Target, a subtilisin inhibitor domain-containing protein from Streptosporangiaceae: MVALVAPGASPAQAADCSGSLIEHIPIKTYGHLDVYYDSATKRNCAKTVSSSSTWGASKFMAVYLIVCEETSPASSCKQRAMDYDDGQYKYYAGPRSLPAGGRCIFAIGKIYSTQASTSPTASHCG

Starting design, a 64-residue minibinder: MEMKELESYEVEIDGGRILFVTIYEVDGKRLVQVFDPDTRDGYIFETDPDEADKKLEEVIKLFQ

A model of the two together, with the target as the first chain:
Amino acid sequence: MVALVAPGASPAQAADCSGSLIEHIPIKTYGHLDVYYDSATKRNCAKTVSSSSTWGASKFMAVYLIVCEETSPASSCKQRAMDYDDGQYKYYAGPRSLPAGGRCIFAIGKIYSTQASTSPTASHCG
Amino acid sequence: MEMKELESYEVEIDGGRILFVTIYEVDGKRLVQVFDPDTRDGYIFETDPDEADKKLEEVIKLFQ
């Protein structure tokens, strides 16, 4: 009768981050901010991920990814581009990805009323 | 670095435009984010607490 072979999931279908993990920053015990850099595409990607203790609980989660005009580490970031995701989520916020080659970035992850960021303010400048 | 939000407020500037200001505490310093939702310009800076008000005033002028 009718039998359709379902194709496998595309490697890029889930807006998941590509490249190497360059930051894994705890947000208390609730989760962590993960930041990736893909040297082939020169994009940074960030997501905020629940820990096992908050996995599946609907809660405020957010991720912000900012590409700075700065090209070397600094205590300020003049925003060149920004993307974000926030909402009441069970598992993660984001991912969000931006072209950032040669520029520094700043990223923030939030869960409930707690947040963590990359440091220094302009960092990962490559 | 874990951040603690201290303040979040709006600042009205010339022409009735609004900037969003968020101030965090990070390791005894201030991290301040200024964002203009109309132009999508932004500026984020880290400074000592006793210099934060002056630096914020200077940064807001960049958006005037």
């Amino acid at each position: 009768m009718v039998a359709l072979v379902a194709p496998g999931a595309s490697p890029a279908q889930a807006a998941d981050c590509s490249g190497s993990l360059i930051e894994h920053i705890p947000i208390k015990t609730y989760g962590h901010l993960d930041v990736y850099y893909d040297s082939a595409t020169k994009r940074n990607c960030a997501k905020t991920v629940s820990s096992s203790s908050t996995w599946g609980a609907s809660k405020f989660m957010a991720v912000y990814l900012i590409v700075c005009e700065e090209t070397s580490p600094a205590s300020s970031c003049k925003q060149r581009a920004m993307d974000y995701d926030d909402g009441q989520y069970k598992y993660y916020a984001g991912p969000r990805s931006l072209p950032a080659g040669g520029r520094c970035i700043f990223a923030i992850g939030k869960i409930y009323s707690t947040q963590a960021s990359t440091s220094p303010t302009a960092s990962h400048c490559g | 670095m874990e951040m603690k939000e201290l303040e979040s407020y709006e600042v009205e500037i010339d022409g009735g435009r609004i900037l969003f200001v968020t101030i965090y505490e990070v390791d005894g310093k201030r991290l301040v984010q200024v964002f203009d939702p109309d132009t999508r310009d932004g500026y984020i800076f880290e400074t000592d607490p006793d210099e934060a008000d002056k630096k914020l005033e200077e940064v807001i002028k960049l958006f005037q």

The binder meets the target in two main places. Its fourth strand runs alongside target residues Ser75 to Gln79, making backbone hydrogen bonds, while its N-terminal loop pairs with target Gln115 to Ser117. Binder side chains also reach a largely nonpolar surface formed by target Ile66, Phe106, Ile108 and Thr121.

All structures here are predicted, and effects on binding are computed from them rather than measured. Each round alters the reference, meaning the best design so far, and is compared with it.

## Round 1: Leu31 and Ile44

Binder Leu31 changes to Tyr and Ile44 to Val. Both original side chains rest on target Phe106 and Thr121, and Ile44 also contacts Ile66 and Cys77, pairing with the latter's backbone.

The variant comes out far behind in the prediction, and its position on the target is uncertain. Tyr adds bulk and a hydroxyl while Val removes a carbon, so either could spoil the fit on this shared surface.

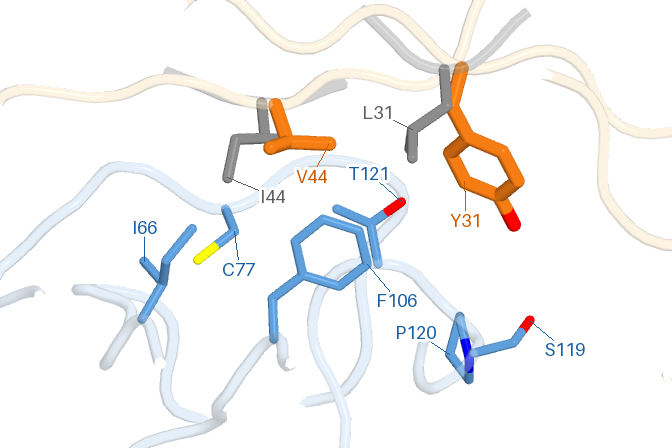
Binder Leu31 to Tyr and Ile44 to Val near target Ile66, Cys77, Phe106 and Thr121, with old side chains gray, new ones orange and target residues blue. Dashes in these pictures mark polar contacts in a single prediction; only those that persist from model to model count as bonds in the text.

## Round 2: Tyr43

Binder Tyr43, which lies against target Ser76 and Lys78 from the fourth strand, changes to Ile.

This is predicted to weaken binding. Ile43 only grazes target Cys77, Lys78 and Gln79. Binder Tyr24 also loses its hydrogen bond to target Lys110, and Ile44 its packing against Cys77. A flat ring probably covers Ser76 and the long Lys78 side chain better than a short, branched group can.

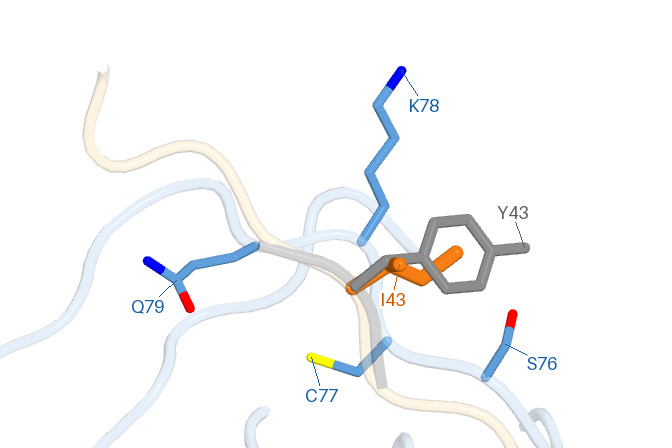
Binder Tyr43 to Ile, beside target Ser76 to Gln79.

## Round 3: Tyr24

In the second strand, binder Tyr24 changes to Leu. The tyrosine hydrogen-bonds to target Lys110 and leans on Gln115.

The Leu variant is inferior by the score, with no dependable placement on the target. Leu has neither the hydroxyl nor the reach of Tyr, which may make it a poor partner for these polar residues.

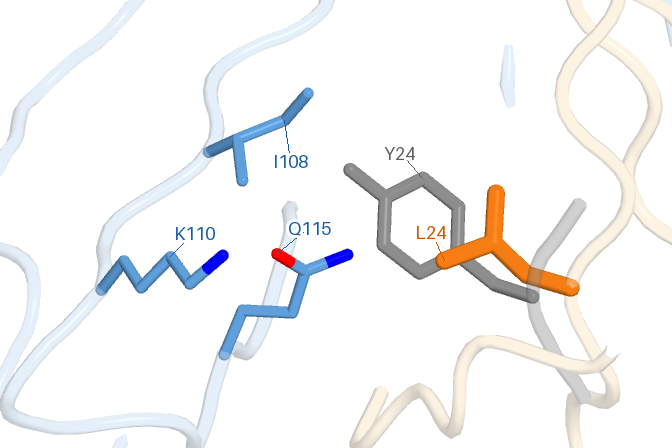
Binder Tyr24 to Leu, with target Ile108, Lys110 and Gln115.

## Round 4: Met3 and Glu46

Two binder changes come together, Met3 to Leu and Glu46 to Thr. Met3 contacts target Ile108 and Gln115 to Ser117, with backbone hydrogen bonds to Gln115. Glu46 sits against target Ser75, pairs with its backbone and hydrogen-bonds to Thr121.

The pair comes out ahead in the prediction and becomes the reference. Leu3 keeps the old contacts except Ala116, and Thr46 keeps the hydrogen bonds but no longer packs against Ser75. Packing also drops between binder Leu31 and target Thr121, and between binder Ile44 and target Cys77, so added contact does not explain the gain. Leu is less flexible than Met, and Thr suits strands, so either may help hold the binding shape.

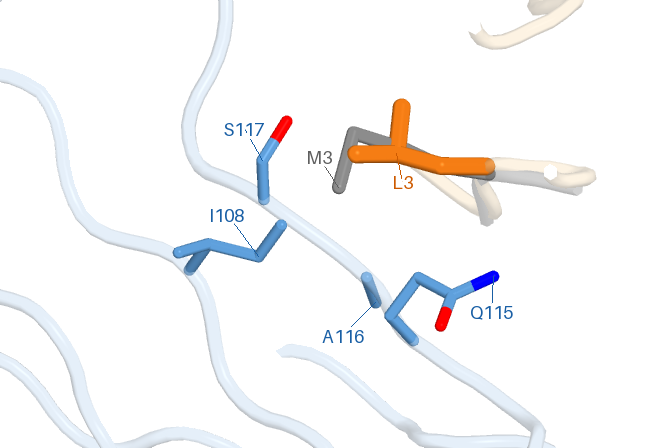
Binder Met3 to Leu, against target Ile108 and Gln115 to Ser117.

## Round 5: Gly42

Binder Gly42 changes to Leu. Having no side chain, the glycine meets the target through backbone pairing with Gln79.

The result is expected to be a much weaker binder. Leu42 keeps the pairing and touches target Ile66 and Gln79, but binder Ile44 loses Ile66, and Leu3 gives up a backbone hydrogen bond to target Gln115. The new side chain seems to crowd its neighbor off Ile66.

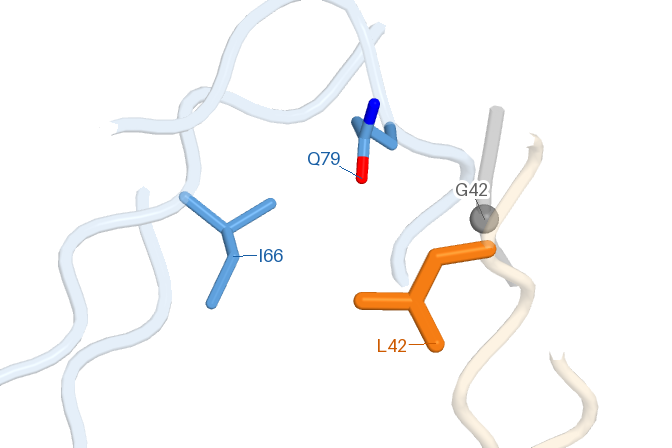
Binder Gly42 to Leu, near target Ile66 and Gln79.

## Round 6: Glu2

Binder Glu2, in the N-terminal loop, changes to Thr. The glutamate lies against target Lys28.

In the prediction, the variant falls far behind. Thr2 leaves Lys28 and only brushes target Gln115 and Ala116. A long, negative side chain is a natural partner for lysine, and the short, neutral Thr probably forfeits that attraction.

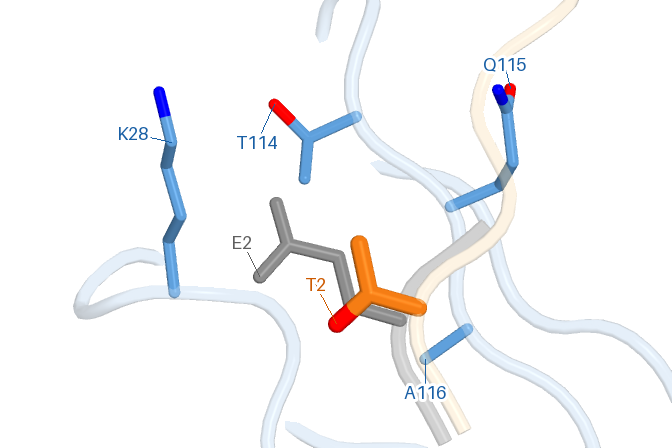
Binder Glu2 to Thr, with target Lys28 and Thr114 to Ala116.

## Round 7: Asp41

Binder Asp41, which has only marginal contact with target Gln79, changes to Tyr.

Binding is predicted to weaken sharply, and the complex has no reliable arrangement. The old contact is too slight to explain this. A large ring may disturb the adjacent strand pairing, or the negative charge may be useful near target Lys78.

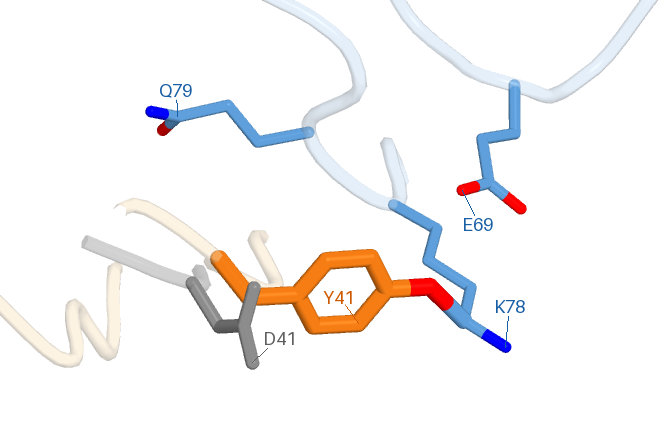
Binder Asp41 to Tyr, near target Glu69, Lys78 and Gln79.

## Round 8: Glu2

Binder Glu2, the partner of target Lys28, now changes to Tyr.

This variant is far inferior by the score. Tyr2 settles against target Thr114 instead of Lys28. Since small and large neutral replacements both give up the lysine and both fare badly, charge is a likelier explanation than size.

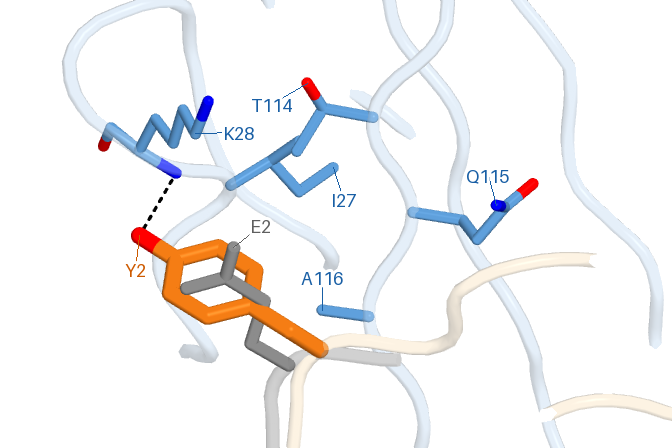
Binder Glu2 to Tyr, with target Lys28, Thr114 and Gln115.

## Round 9: Gly42

Binder Gly42, paired through its backbone with target Gln79, changes to His.

The design is expected to be a far weaker binder. His42 keeps the pairing, adds hydrogen bonds to Gln79 and contacts target Ile66, Gln79 and Met82. Yet binder Ile44 loses Ile66, just as it does with Leu42. New contacts at this position apparently cannot repay the cost of crowding.

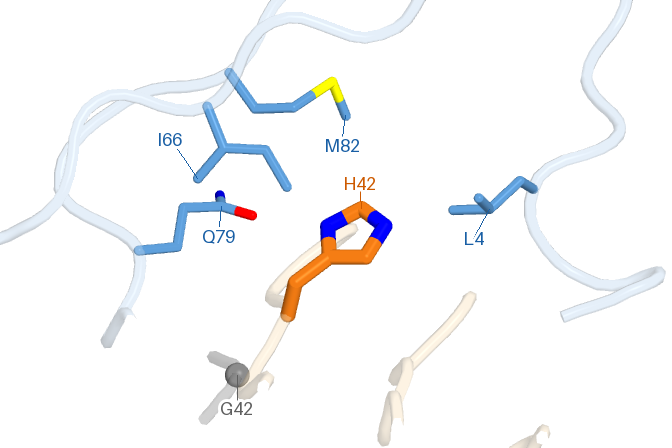
Binder Gly42 to His, among target Ile66, Gln79 and Met82.

## Round 10: Gln33 and Tyr43

Binder Gln33 changes to Met and Tyr43 to Ile. Gln33 scarcely reaches target Ile66, while Tyr43 covers Ser76 and Lys78.

The combination comes out far behind in the prediction, without a trustworthy binding position. Ile43 is unfavorable alone and is the likelier cause, though this round cannot show what Met33 contributes.

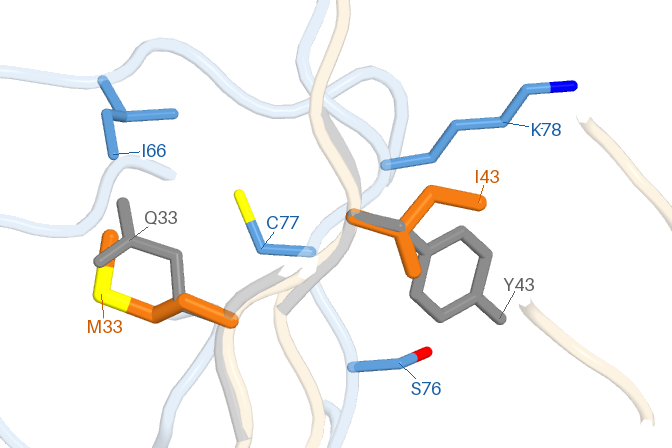
Binder Tyr43 to Ile and Gln33 to Met, laid onto the earlier design's pose, with target Ile66 and Ser76 to Lys78.

## Round 11: Ser8 and Tyr43

Binder Ser8 changes to Ala, together with Tyr43 to Ile. Ser8, in the first strand, has no consistent target contact, whereas Tyr43 rests on target Ser76 and Lys78.

These changes are predicted to weaken binding greatly, and the binder's placement is unresolved. Loss of the ring is again the suspect, but the contacts do not explain why the drop exceeds that of Ile43 alone.

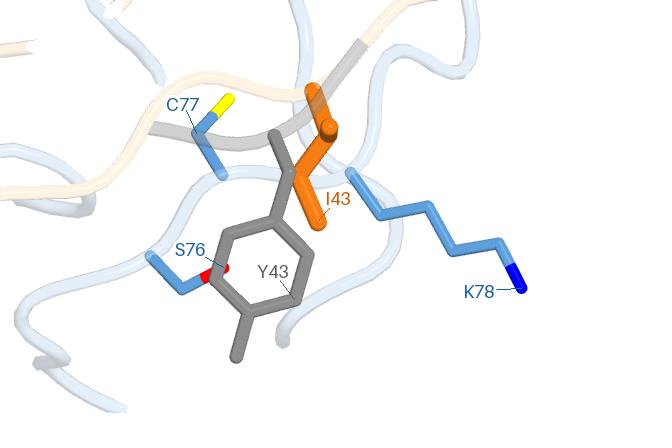
Binder Tyr43 to Ile, beside target Ser76 to Lys78.

## Round 12: Leu3

Binder Leu3 changes to Phe. The leucine fits among target Ile108, Gln115 and Ser117 while its backbone bonds to Gln115.

By the score, the Phe variant is far inferior, and it finds no convincing position on the target. A rigid ring may be too bulky to fit while the backbone stays paired.

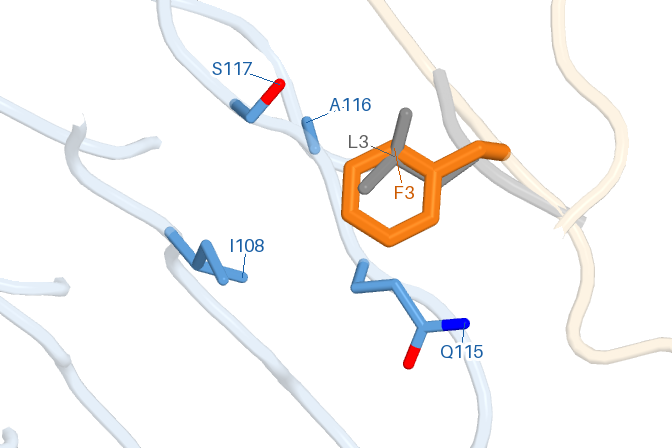
Binder Leu3 to Phe, with target Ile108 and Gln115 to Ser117.

## Round 13: Gln33 and Arg40

Binder Gln33 and Arg40 each change to Met. Gln33 lies at the fringe of target Ile66, and Arg40 makes a backbone hydrogen bond to target Gln79.

Together they are predicted to strengthen binding, and the variant becomes the reference. Met33 reaches target Ile108, and Met40 keeps the bond to Gln79. Binder Ile44 regains its packing against target Cys77, while Leu3 loses a backbone hydrogen bond to Gln115, though its pairing there remains. A flexible nonpolar side chain plausibly suits Ile108 better than an amide does, but neither change is tested alone.

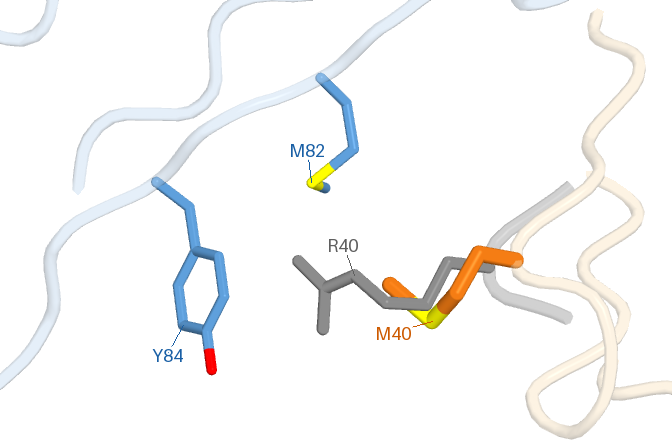
Binder Arg40 to Met, near target Met82 and Tyr84.

## Round 14: Asp53

Binder Asp53, a helix residue with no regular target contact, changes to Glu.

The two designs come out about level in the prediction, and the reference stays. Glu53 also makes no lasting contact, so the target presumably senses little of a swap that preserves charge.

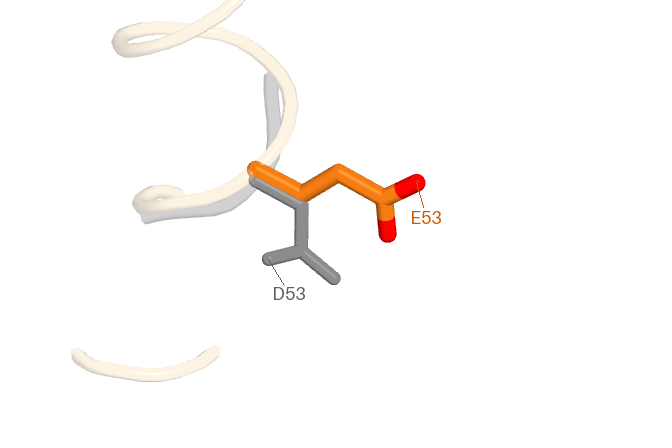
Binder Asp53 to Glu, with no target residue close enough to draw.

## Round 15: Leu3 and Phe45

Binder Leu3 changes to Ala and Phe45 to Ile. Leu3 contacts target Ile108, Gln115 and Ser117, and Phe45 lies over Ser76.

A much weaker binder is expected, and its placement is uncertain. Both changes shrink a contacting side chain, so lost packing in either place could be responsible.

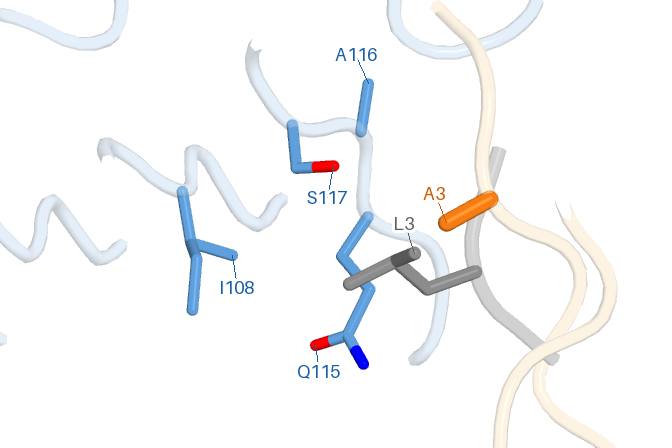
Binder Leu3 to Ala, with target Ile108 and Gln115 to Ser117.

## Round 16: Leu3 and Leu31

Binder Leu3 changes to Tyr and Leu31 to His. The first leucine sits among target Ile108, Gln115 and Ser117, and the second against Phe106.

The pair lands far behind in the prediction, with no well-defined complex. Tyr3 may crowd the site as Phe3 seems to, and the polar His31 may suit Phe106 poorly. Their effects cannot be separated.

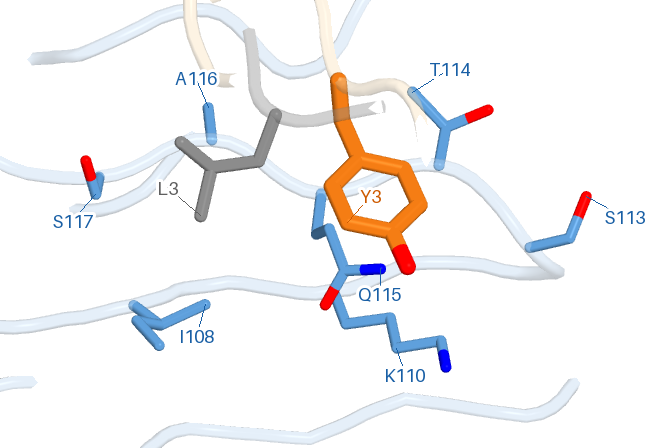
Binder Leu3 to Tyr, laid onto the earlier design's pose, with target Ile108, Lys110 and Ser113 to Ser117.

## Round 17: Val26

Binder Val26 changes to Ala. The valine, in the second strand, makes no persistent contact with the target.

The variant is superior by the score and becomes the reference. Ala26 has no persistent contact either, so the interface does not explain the gain. An indirect effect on the binder's sheet is possible.

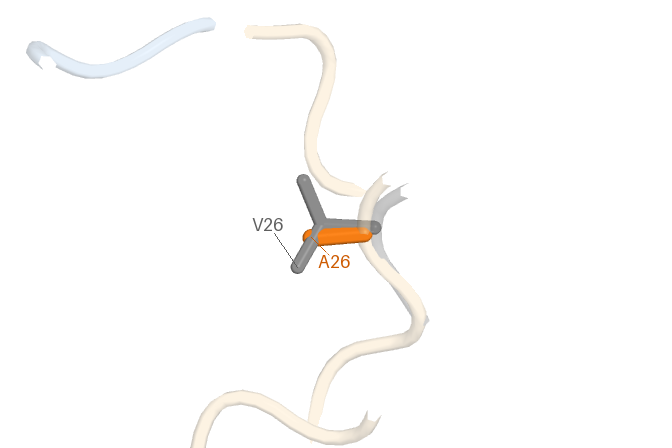
Binder Val26 to Ala, with no target residue within drawing range.

## The final design

The best design overall is the one from round 17: MELKELESYEVEIDGGRILFVTIYEADGKRLVMVFDPDTMDGYIFTTDPDEADKKLEEVIKLFQ

It carries Met3 to Leu, Val26 to Ala, Gln33 to Met, Arg40 to Met and Glu46 to Thr. It comes out far ahead of the starting design in the prediction, and its interface is modelled with confidence.

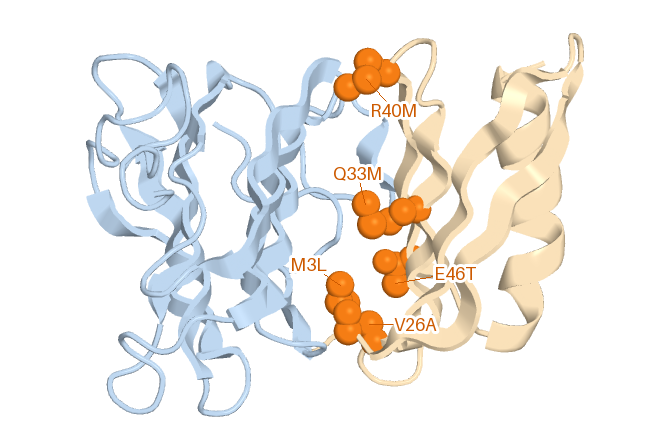
The whole final complex, with the target pale blue, the binder pale orange and side chains that differ from the start as orange spheres.

## What this target wants

The predictions favor a binder that pairs with both stretches of target backbone. Binder Met40, Gly42, Ile44 and Thr46 bond to target Gln79, Cys77 and Ser75, with Thr46 also hydrogen-bonding to Thr121. Binder Met1 and Leu3 pair with target Ser117 and Gln115.

The nonpolar surface appears to suit medium-sized hydrophobic side chains: binder Ile44 on target Ile66, Cys77, Phe106 and Thr121, Leu31 on Phe106, and Leu3 and Met33 on Ile108. Aromatic rings are favored along the polar margins, with binder Tyr43 over target Ser76 and Lys78, and Tyr24 against Gln115. Binder Phe45 also covers Ser76, though it is never changed alone, and neither are positions 31, 33, 40, 44 and 46. Binder Glu2, near target Lys28, and Asp41 are best kept acidic on this evidence, and Ala26 is preferred for reasons that remain unclear.

The predictions disfavor rings at binder positions 3 and 41, neutral replacements for Glu2, and aliphatic substitutes for Tyr24 or Tyr43. Position 42 is best left as glycine, since both larger residues tried there gain contacts of their own while costing Ile44 its contact with target Ile66.